User: The target is the flagellar biosynthesis repressor FlbT from Methylobacteriaceae.

Target sequence: MSKSNHTKAFIRKGEVFFLNGALIRAHDSVNVEIMISDTFLLPSQIVSEDTAVSHLKKAYYFIQQMLIEPGFRNQWQNRLDDSLTSLPTETKNIIQEAVKANELQKLLSMIRHETKVDARPLN

Starting nanobody, numbered sequentially: EVQLVESGGGLVQPGGSLTLSCAASGFTLSNHIAAWYRQAPGKKRELVAYILNPRYIRYMKSVKGRFTISRDNAKNSVYLQMNSLRAEDTAVYYCAAFRLNDSRSYWGQGTLVTVSS

Structure prediction before any mutation:
């Protein structure tokens, strides 16, 4: 069951993005169109550990790392669980259920909407 | 004052349909995650469905394909369309609104749905 996204993006020189299991750095600026993909994160959607200072942004970073580094899933899960203890109960439950369902990209998109990590509007 | 008010509960036969409504006042519902929870007798309250916007909708496994959550921003309301109802859907249904980075959550008083022959 393939899923068409047809996402267009301009990737600036030096930026990093994630596409279907690969973390990619652009050495020159490029316009891309992602026509069919299971998962992706554009440069503006990737958070560094240094900038993840709030509890919800830390959770975002750990979920992001589960997506990028699935071989370390258990380790990232443990750090996620620690970060969730300081979040409201309903927030924790939503995050935990989405992680159990392995809907990591949709979860990241929802958190971005709430924290404005990505400036592009989600309608 | 902030309120969530559910309506539309009642008695329905198995296989039947109901639409639950939840009207918000005192705040803008579209700025929140709107959710339906239910609590059957003797059971813990459980999440049924939630909506952030049309792209971010989730359902619990047992209701997926039968229930549909939707929101009408002009009416500041959220709805739960329940089809193919089963006895196991019998519960008090609660409307809730919250944000991921806010400890405040708003809850309605609940509306009873009974699915029985």
């Amino acid at each position: 069951m393939s899923k068409s996204n047809h996402t267009k993006a301009f990737i600036r020189k030096g930026e990093v993005f994630f596409l279907n299991g690969a973390l990619i750095r652009a050495h020159d600026s490029v316009n891309v169109e992602i026509m069919i993909s299971d998962t992706f994160l554009l440069p503006s959607q990737i958070v560094s550990e240094d900038t993840a200072v709030s509890h919800l942004k830390k959770a975002y970073y750990f979920i992001q790392q589960m997506l990028i580094e699935p071989g370390f899933r258990n380790q990232w899960q443990n750090r996620l669980d620690d970060s969730l203890t300081s979040l409201p109960t309903e927030t924790k439950n939503i995050i935990q259920e989405a992680v159990k369902a392995n809907e990591l990209q949709k979860l990241l998109s929802m958190i971005r909407h709430e924290t404005k990590v990505d400036a592009r509007p989600l309608n | 004052e902030v309120q969530l008010v559910e309506s539309g509960g009642g008695l329905v036969q198995p296989g039947g349909s109901l639409t639950l409504s939840c009207a918000a006042s005192g705040f803008t519902l579209s700025n929140h995650i709107a959710a339906w929870y239910r609590q059957a007798p003797g059971k813990k309250r459980e999440l049924v469905a939630y909506i952030l916007n049309p792209r971010y909708i989730r359902y619990m496994k047992s209701v997926k394909g039968r229930f549909t959550i939707s929101r009408d921003n002009a009416k500041n309301s959220v709805y739960l369309q329940m089809n193919s109802l089963r006895a196991e859907d019998t519960a008090v249904y609660y409307c809730a609104a919250f944000r991921l980075n806010d400890s405040r959550s708003y809850w309605g008083q609940g509306t009873l749905v009974t699915v029985s022959s």

Advisor: All structures and binding effects here come from prediction rather than measurement.

User: With isoleucine in place of the binder's Tyr50, in CDR2, how does binding compare with the start?

Advisor: It is predicted to be comparable, so Tyr50 stays. Neither design can be placed reliably on the target, leaving no contacts to interpret.

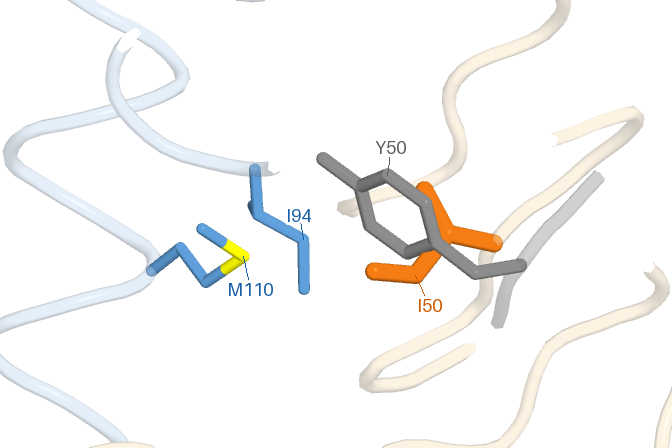
Isoleucine (orange) in place of Tyr50 (gray), with target Ile94 and Met110 (blue). Dashes in these pictures mark polar contacts in a single prediction; a bond that most other predictions lack is treated as absent in the text.

User: Does a mutant with tyrosine in place of Asn101, in CDR3, lose or gain affinity?

Advisor: It loses predicted affinity and is dropped. The binding arrangement is still uncertain, so the cause is unclear.

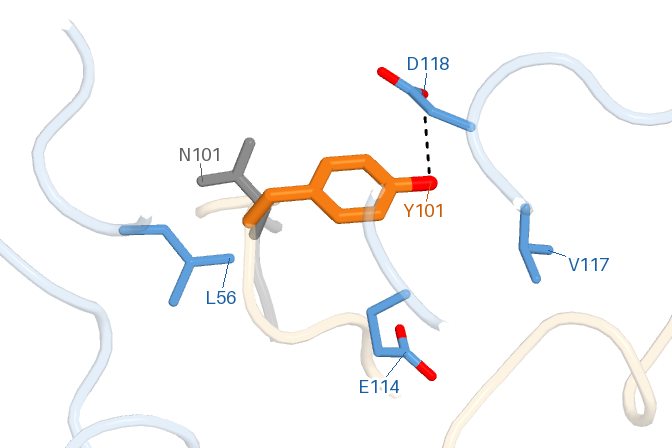
Tyrosine in place of Asn101, with target Leu56, Glu114, Val117 and Asp118.

User: What do glycine in place of Pro54 and asparagine in place of Arg58, both in CDR2, do to affinity?

Advisor: They raise predicted affinity, giving the best design so far. The binder now takes a defined position, though Gly54 makes no consistent contact and Asn58 only grazes target Glu103. A more flexible loop or removal of a bulky positive charge might help, but the two cannot be separated.

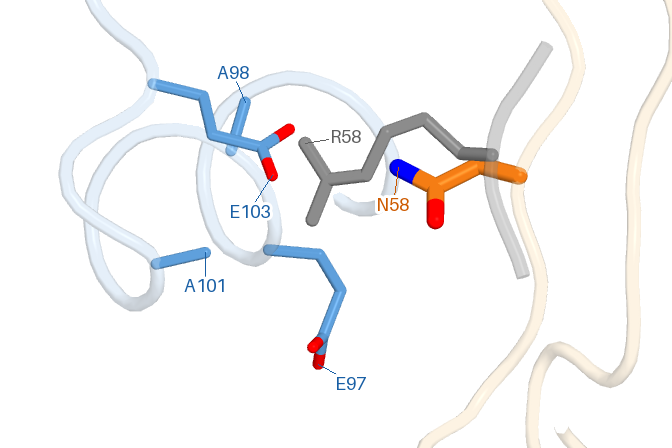
Asparagine in place of Arg58, with target Glu97, Ala98, Ala101 and Glu103.

User: If the binder carried tyrosine in place of Arg55, phenylalanine in place of Tyr56 and tyrosine in place of Asp102, would binding get stronger?

Advisor: No, it is expected to stay about the same, and none is kept. In CDR2, Phe56 lies against target Lys106, Ser109, Met110 and His113 as tyrosine did, but loses the hydrogen bond to Ser109. Tyr55 gains a backbone hydrogen bond to target Lys106, and Tyr102 in CDR3 bonds to target Asp118. Gains and losses may cancel.

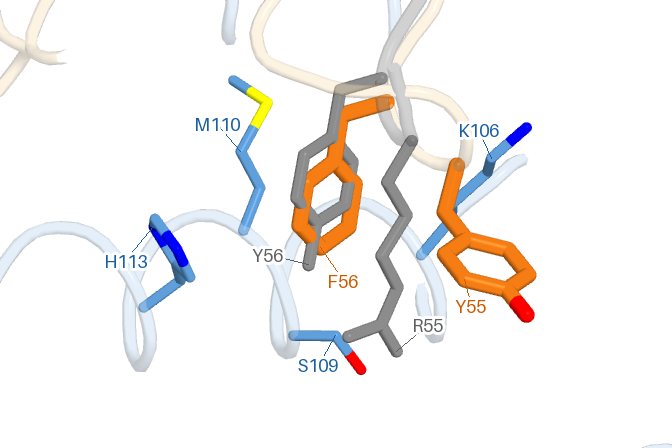
Phenylalanine in place of Tyr56 and tyrosine in place of Arg55, with target Lys106, Ser109, Met110 and His113.

User: True or false: leucine in place of Ile33, alanine in place of Leu100 and phenylalanine in place of Ser103 change binding very little.

Advisor: False; predicted binding deteriorates sharply, and the mutant is discarded. It no longer docks reliably. Ile33 in CDR1 rested on target Met110, while Leu100 in CDR3 nestled among target Thr91, Ile94, Met110, Ile111 and Glu114. Alanine is probably too small for that largely hydrophobic patch, though the other mutations may contribute.

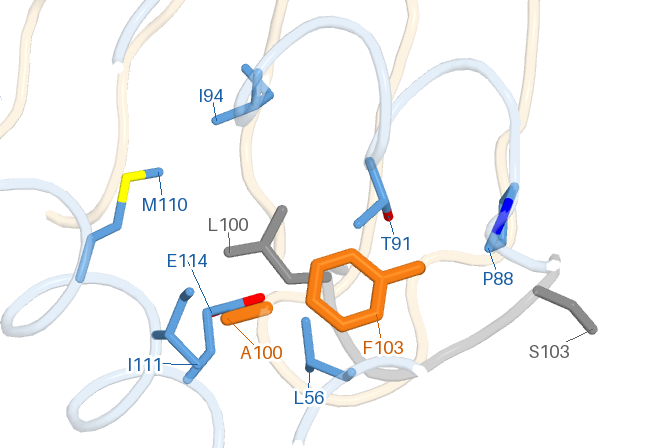
Alanine in place of Leu100 and phenylalanine in place of Ser103, overlaid on the earlier pose, with target Pro88, Ile94 and Met110.

User: With lysine in place of Tyr56, how does the binder compare with the best design so far?

Advisor: It is predicted to bind far worse, so tyrosine stays. The ring covered target Lys106, Ser109, Met110 and His113, and the mutant has no dependable placement. Lysine lacks that flat surface and may be repelled by Lys106.

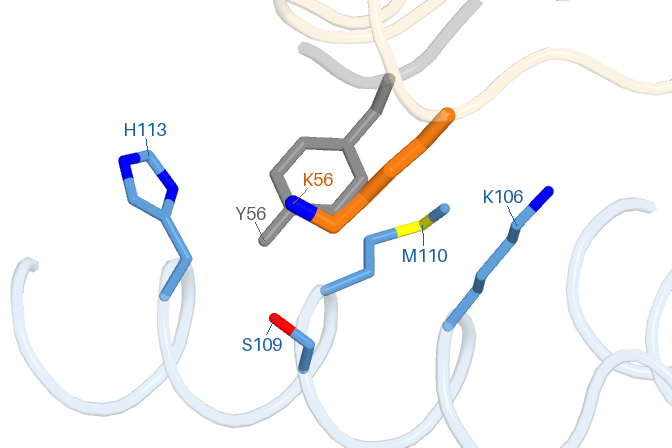
Lysine in place of Tyr56, with target Lys106, Ser109, Met110 and His113.

User: Is affinity lost or gained with phenylalanine in place of Asn58, serine in place of Asp102 and glutamate in place of Ser103?

Advisor: A large gain is predicted, and all three carry forward. Phe58 and framework Leu47 now lean on target Glu97, although Leu100 loses a backbone hydrogen bond to target Glu114. Binder positions 102 and 103 still only brush target Pro88. The ring's added packing is a plausible cause, but is not tested alone.

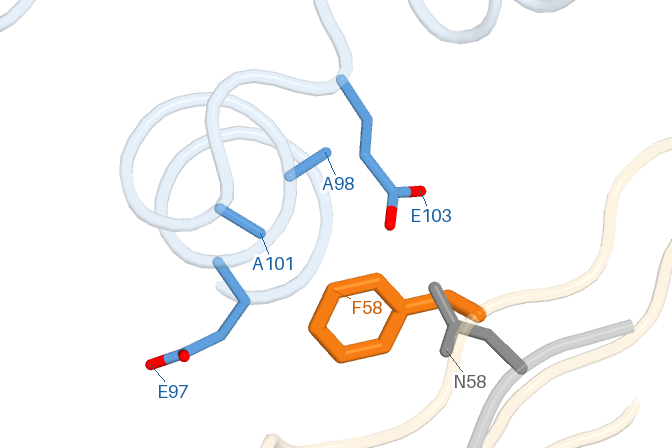
Phenylalanine in place of Asn58, with target Glu97, Ala98, Ala101 and Glu103.

User: What do arginine in place of Leu52 and serine in place of Asn101 do to affinity?

Advisor: They raise computed affinity, and both are kept. Arg52 in CDR2 retains leucine's contacts with target Met110 and Glu114 and adds a salt bridge to that glutamate. Ser101 makes only glancing contacts, and Tyr56 loses its hydrogen bond to target Ser109. Giving Glu114 a polar partner may explain the gain, though serine could share the credit.

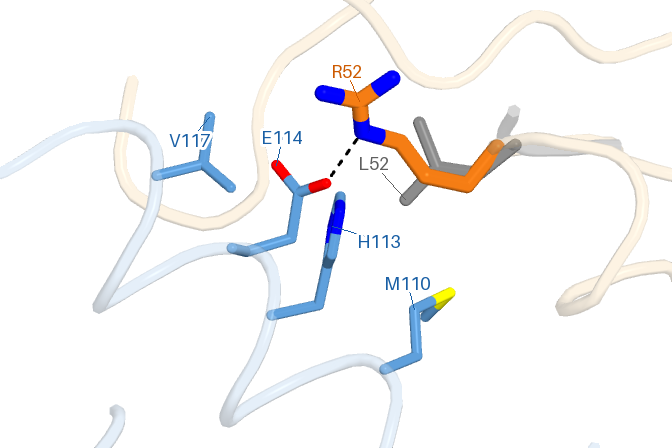
Arginine in place of Leu52, with target Met110 and Glu114.

User: If the binder carried glycine in place of Ser105, in CDR3, would binding get stronger?

Advisor: No, it is predicted to weaken greatly, so serine stays. Ser105 hydrogen-bonds to target Glu90, whereas glycine offers only a backbone bond. Losing the hydroxyl and loosening the loop could both be costly.

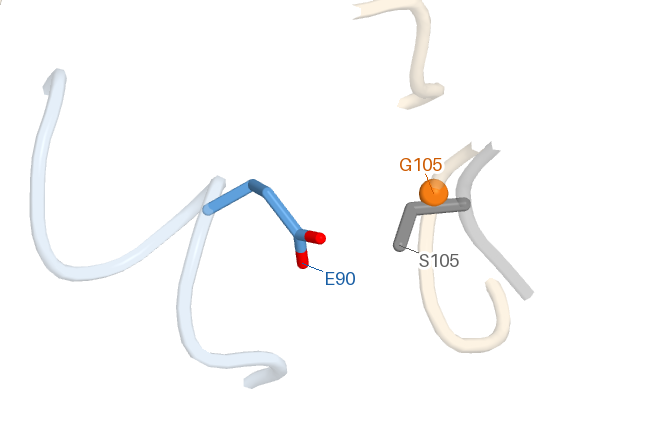
Glycine in place of Ser105, with target Glu90.

User: True or false: isoleucine in place of Arg52 and glutamate in place of Arg99 change binding very little.

Advisor: False; modelled binding deteriorates badly, and neither is kept. Ile52 still meets target Met110 and Glu114 but cannot form the salt bridge. Binder Ile33, Tyr37 and Tyr50 lose packing, despite new hydrogen bonds from Asn53. Glu99 also puts a negative charge where arginine skimmed target Asp118, so either mutation could be responsible.

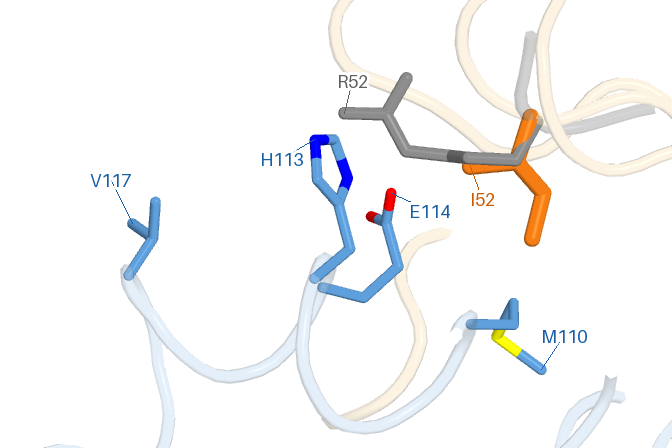
Isoleucine in place of Arg52, with target Met110 and Glu114.

User: With leucine in place of both Tyr50 and Tyr56, how does binding compare with the best design so far?

Advisor: It is predicted to be worse, so both tyrosines remain. Leu50 preserves contact with target Ile94 and Met110, but Leu56 no longer reaches target His113, and framework Tyr37 loses its hold on target Asn93. Leucine may cover these helices less fully than an aromatic ring.

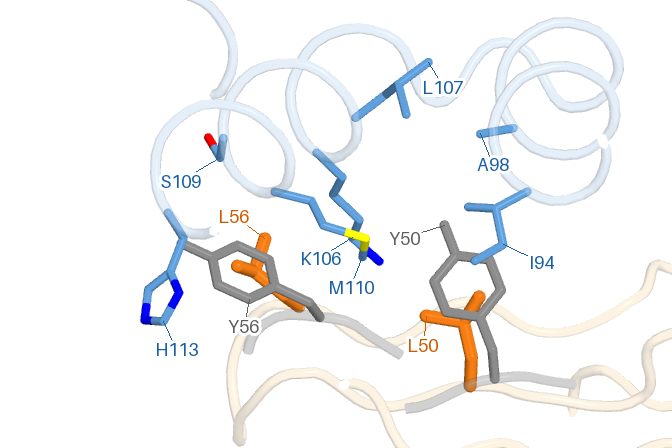
Leucine in place of Tyr50 and Tyr56, with target Ile94, Ser109, Met110 and His113.

User: Does a mutant with glutamate in place of Tyr56 lose or gain affinity?

Advisor: It loses predicted affinity and is set aside. Glu56 hydrogen-bonds to target Ser109 and the backbone of Met110 but gives up His113, while framework Met60 leaves target Glu97. Together with the lysine and leucine mutants, this suggests that a ring matters more here than extra hydrogen bonds.

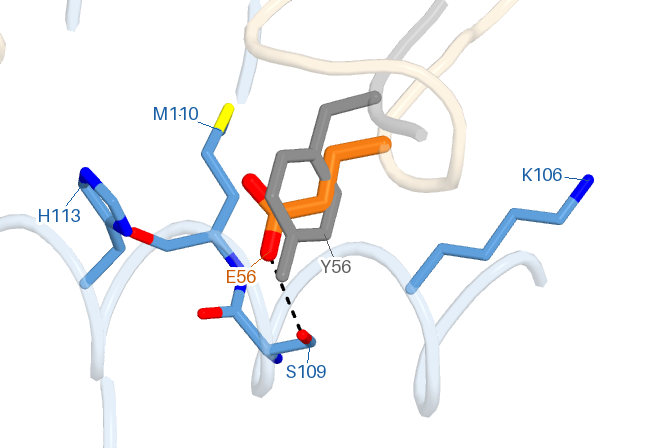
Glutamate in place of Tyr56, with target Ser109, Met110 and His113.

User: What do phenylalanine in place of Tyr56, tyrosine in place of Phe58 and proline in place of Leu100 do to affinity?

Advisor: They reduce predicted affinity severely, and none is retained. No reliable complex emerges. Leu100 had both hydrophobic contacts and a backbone hydrogen bond to target Thr91, which proline, rigid and lacking an amide hydrogen, could disrupt. Phe56 was tolerated in an earlier combination, but the new hydroxyl at 58 is another suspect.

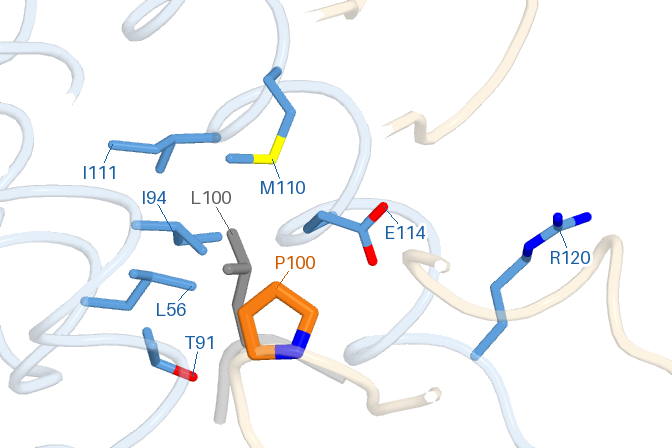
Proline in place of Leu100, with target Leu56, Thr91, Ile94 and Ile111.

User: If the binder carried serine in place of Arg52, would binding get stronger?

Advisor: Yes, it is predicted to strengthen, making this the best design so far. Serine keeps contact with target Met110 and Glu114, exchanging the salt bridge for a hydrogen bond. Binder Ile33 shifts from target Met110 to Glu114, Tyr56 gains target Lys106 and Arg99 gains target Asp118, while Leu100 loses target Ile94. A small polar residue may satisfy Glu114 while letting its neighbours settle.

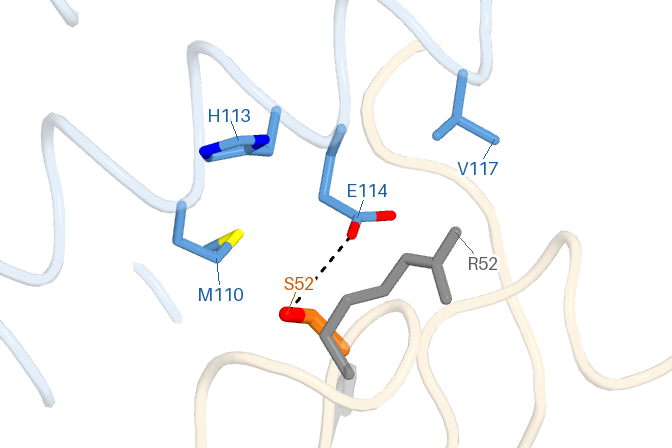
Serine in place of Arg52, with target Met110 and Glu114.

User: True or false: tryptophan in place of Phe58 and histidine in place of Ser101 change binding very little.

Advisor: False; computed binding deteriorates, and both are dropped. Phe58 spanned target Glu97, Ala98, Ala101 and Glu103, but tryptophan keeps only Glu97. His101 gains target Leu56 and Thr115, while binder Tyr56 and Met60 each lose packing. The larger ring may fit poorly, although histidine could also be at fault.

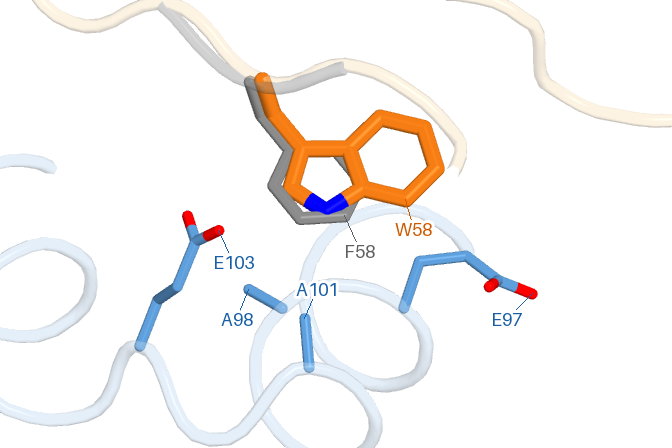
Tryptophan in place of Phe58, with target Glu97, Ala98, Ala101 and Glu103.

User: With threonine in place of Ser101 and tyrosine in place of the binder's Glu103, how does binding compare with the best design so far?

Advisor: It is predicted to be comparable, so neither is adopted. Thr101 rests on target Leu56. Tyr103 keeps the contact with target Pro88, adds Leu87 and hydrogen-bonds to the backbone of Ser86. Why these additions bring no benefit is unclear.

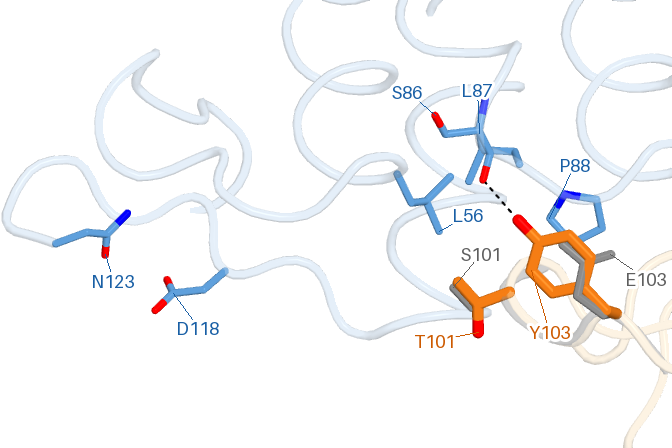
Threonine in place of Ser101 and tyrosine in place of Glu103, with target Leu56, Ser86, Leu87 and Pro88.

User: Is affinity lost or gained with aspartate in place of Ser101?

Advisor: Neither gain nor loss is predicted, and serine stays. It only skims target Leu56, Pro88 and Asp118, and aspartate makes no lasting contact. Binder Arg99 loses its packing against Asp118, apparently at little cost.

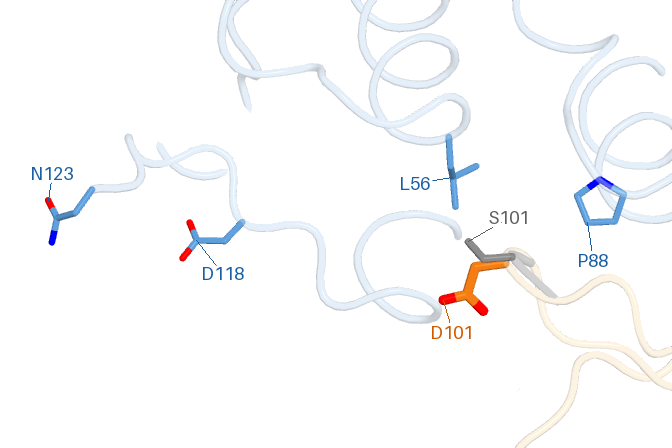
Aspartate in place of Ser101, with target Leu56, Pro88 and Asp118.

User: Which design is best overall?

Advisor: The one that introduces Ser52, which also carries Gly54, Phe58, Ser101, Ser102 and Glu103. It is predicted to bind far better than the start, with a confidently modelled interface.

Final sequence: EVQLVESGGGLVQPGGSLTLSCAASGFTLSNHIAAWYRQAPGKKRELVAYISNGRYIFYMKSVKGRFTISRDNAKNSVYLQMNSLRAEDTAVYYCAAFRLSSERSYWGQGTLVTVSS

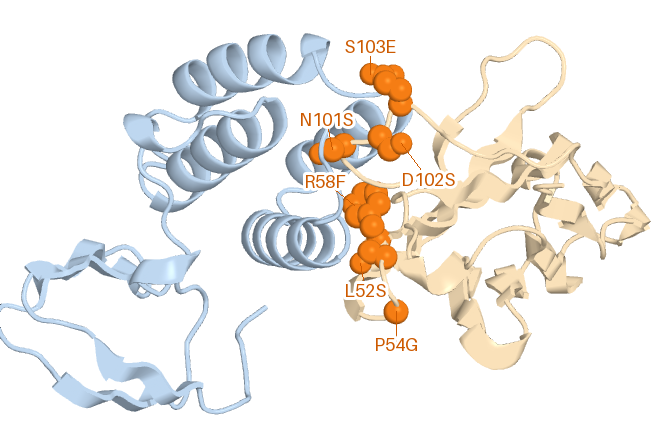
The final complex, with the target pale blue, the binder pale orange and side chains that differ from the start as orange spheres.

User: What does this target want from a binder?

Advisor: The predictions favor hydrophobic and aromatic packing on its helices, with polar partners for its acidic residues.

In CDR2, they favor an aromatic ring at 56 across target Lys106, Ser109, Met110 and His113, and a small hydrogen-bonding residue at 52 beside target Glu114. In CDR3, they favor serine at 105 facing target Glu90. Combined mutations also point, less certainly, to phenylalanine at 58 over target Glu97, Ala98 and Ala101, and leucine at 100 against target Thr91, Met110 and Ile111.

Binder Tyr50 and Phe98 add packing on target Ile94, and Arg99 forms a salt bridge with target Asp118. The framework takes part too, with Tyr37, Leu47, Lys64 and Trp107 meeting target Asn93, Glu97, Glu103 and Glu90, respectively.

The predictions argue against lysine or glutamate at binder position 56 and glycine at 105. Alanine or proline at 100, larger rings at 58, and isoleucine at 52 with glutamate at 99 appear only in combinations predicted to bind worse, so they are best avoided. Extra contacts from binder positions 101 and 103 bring no predicted advantage.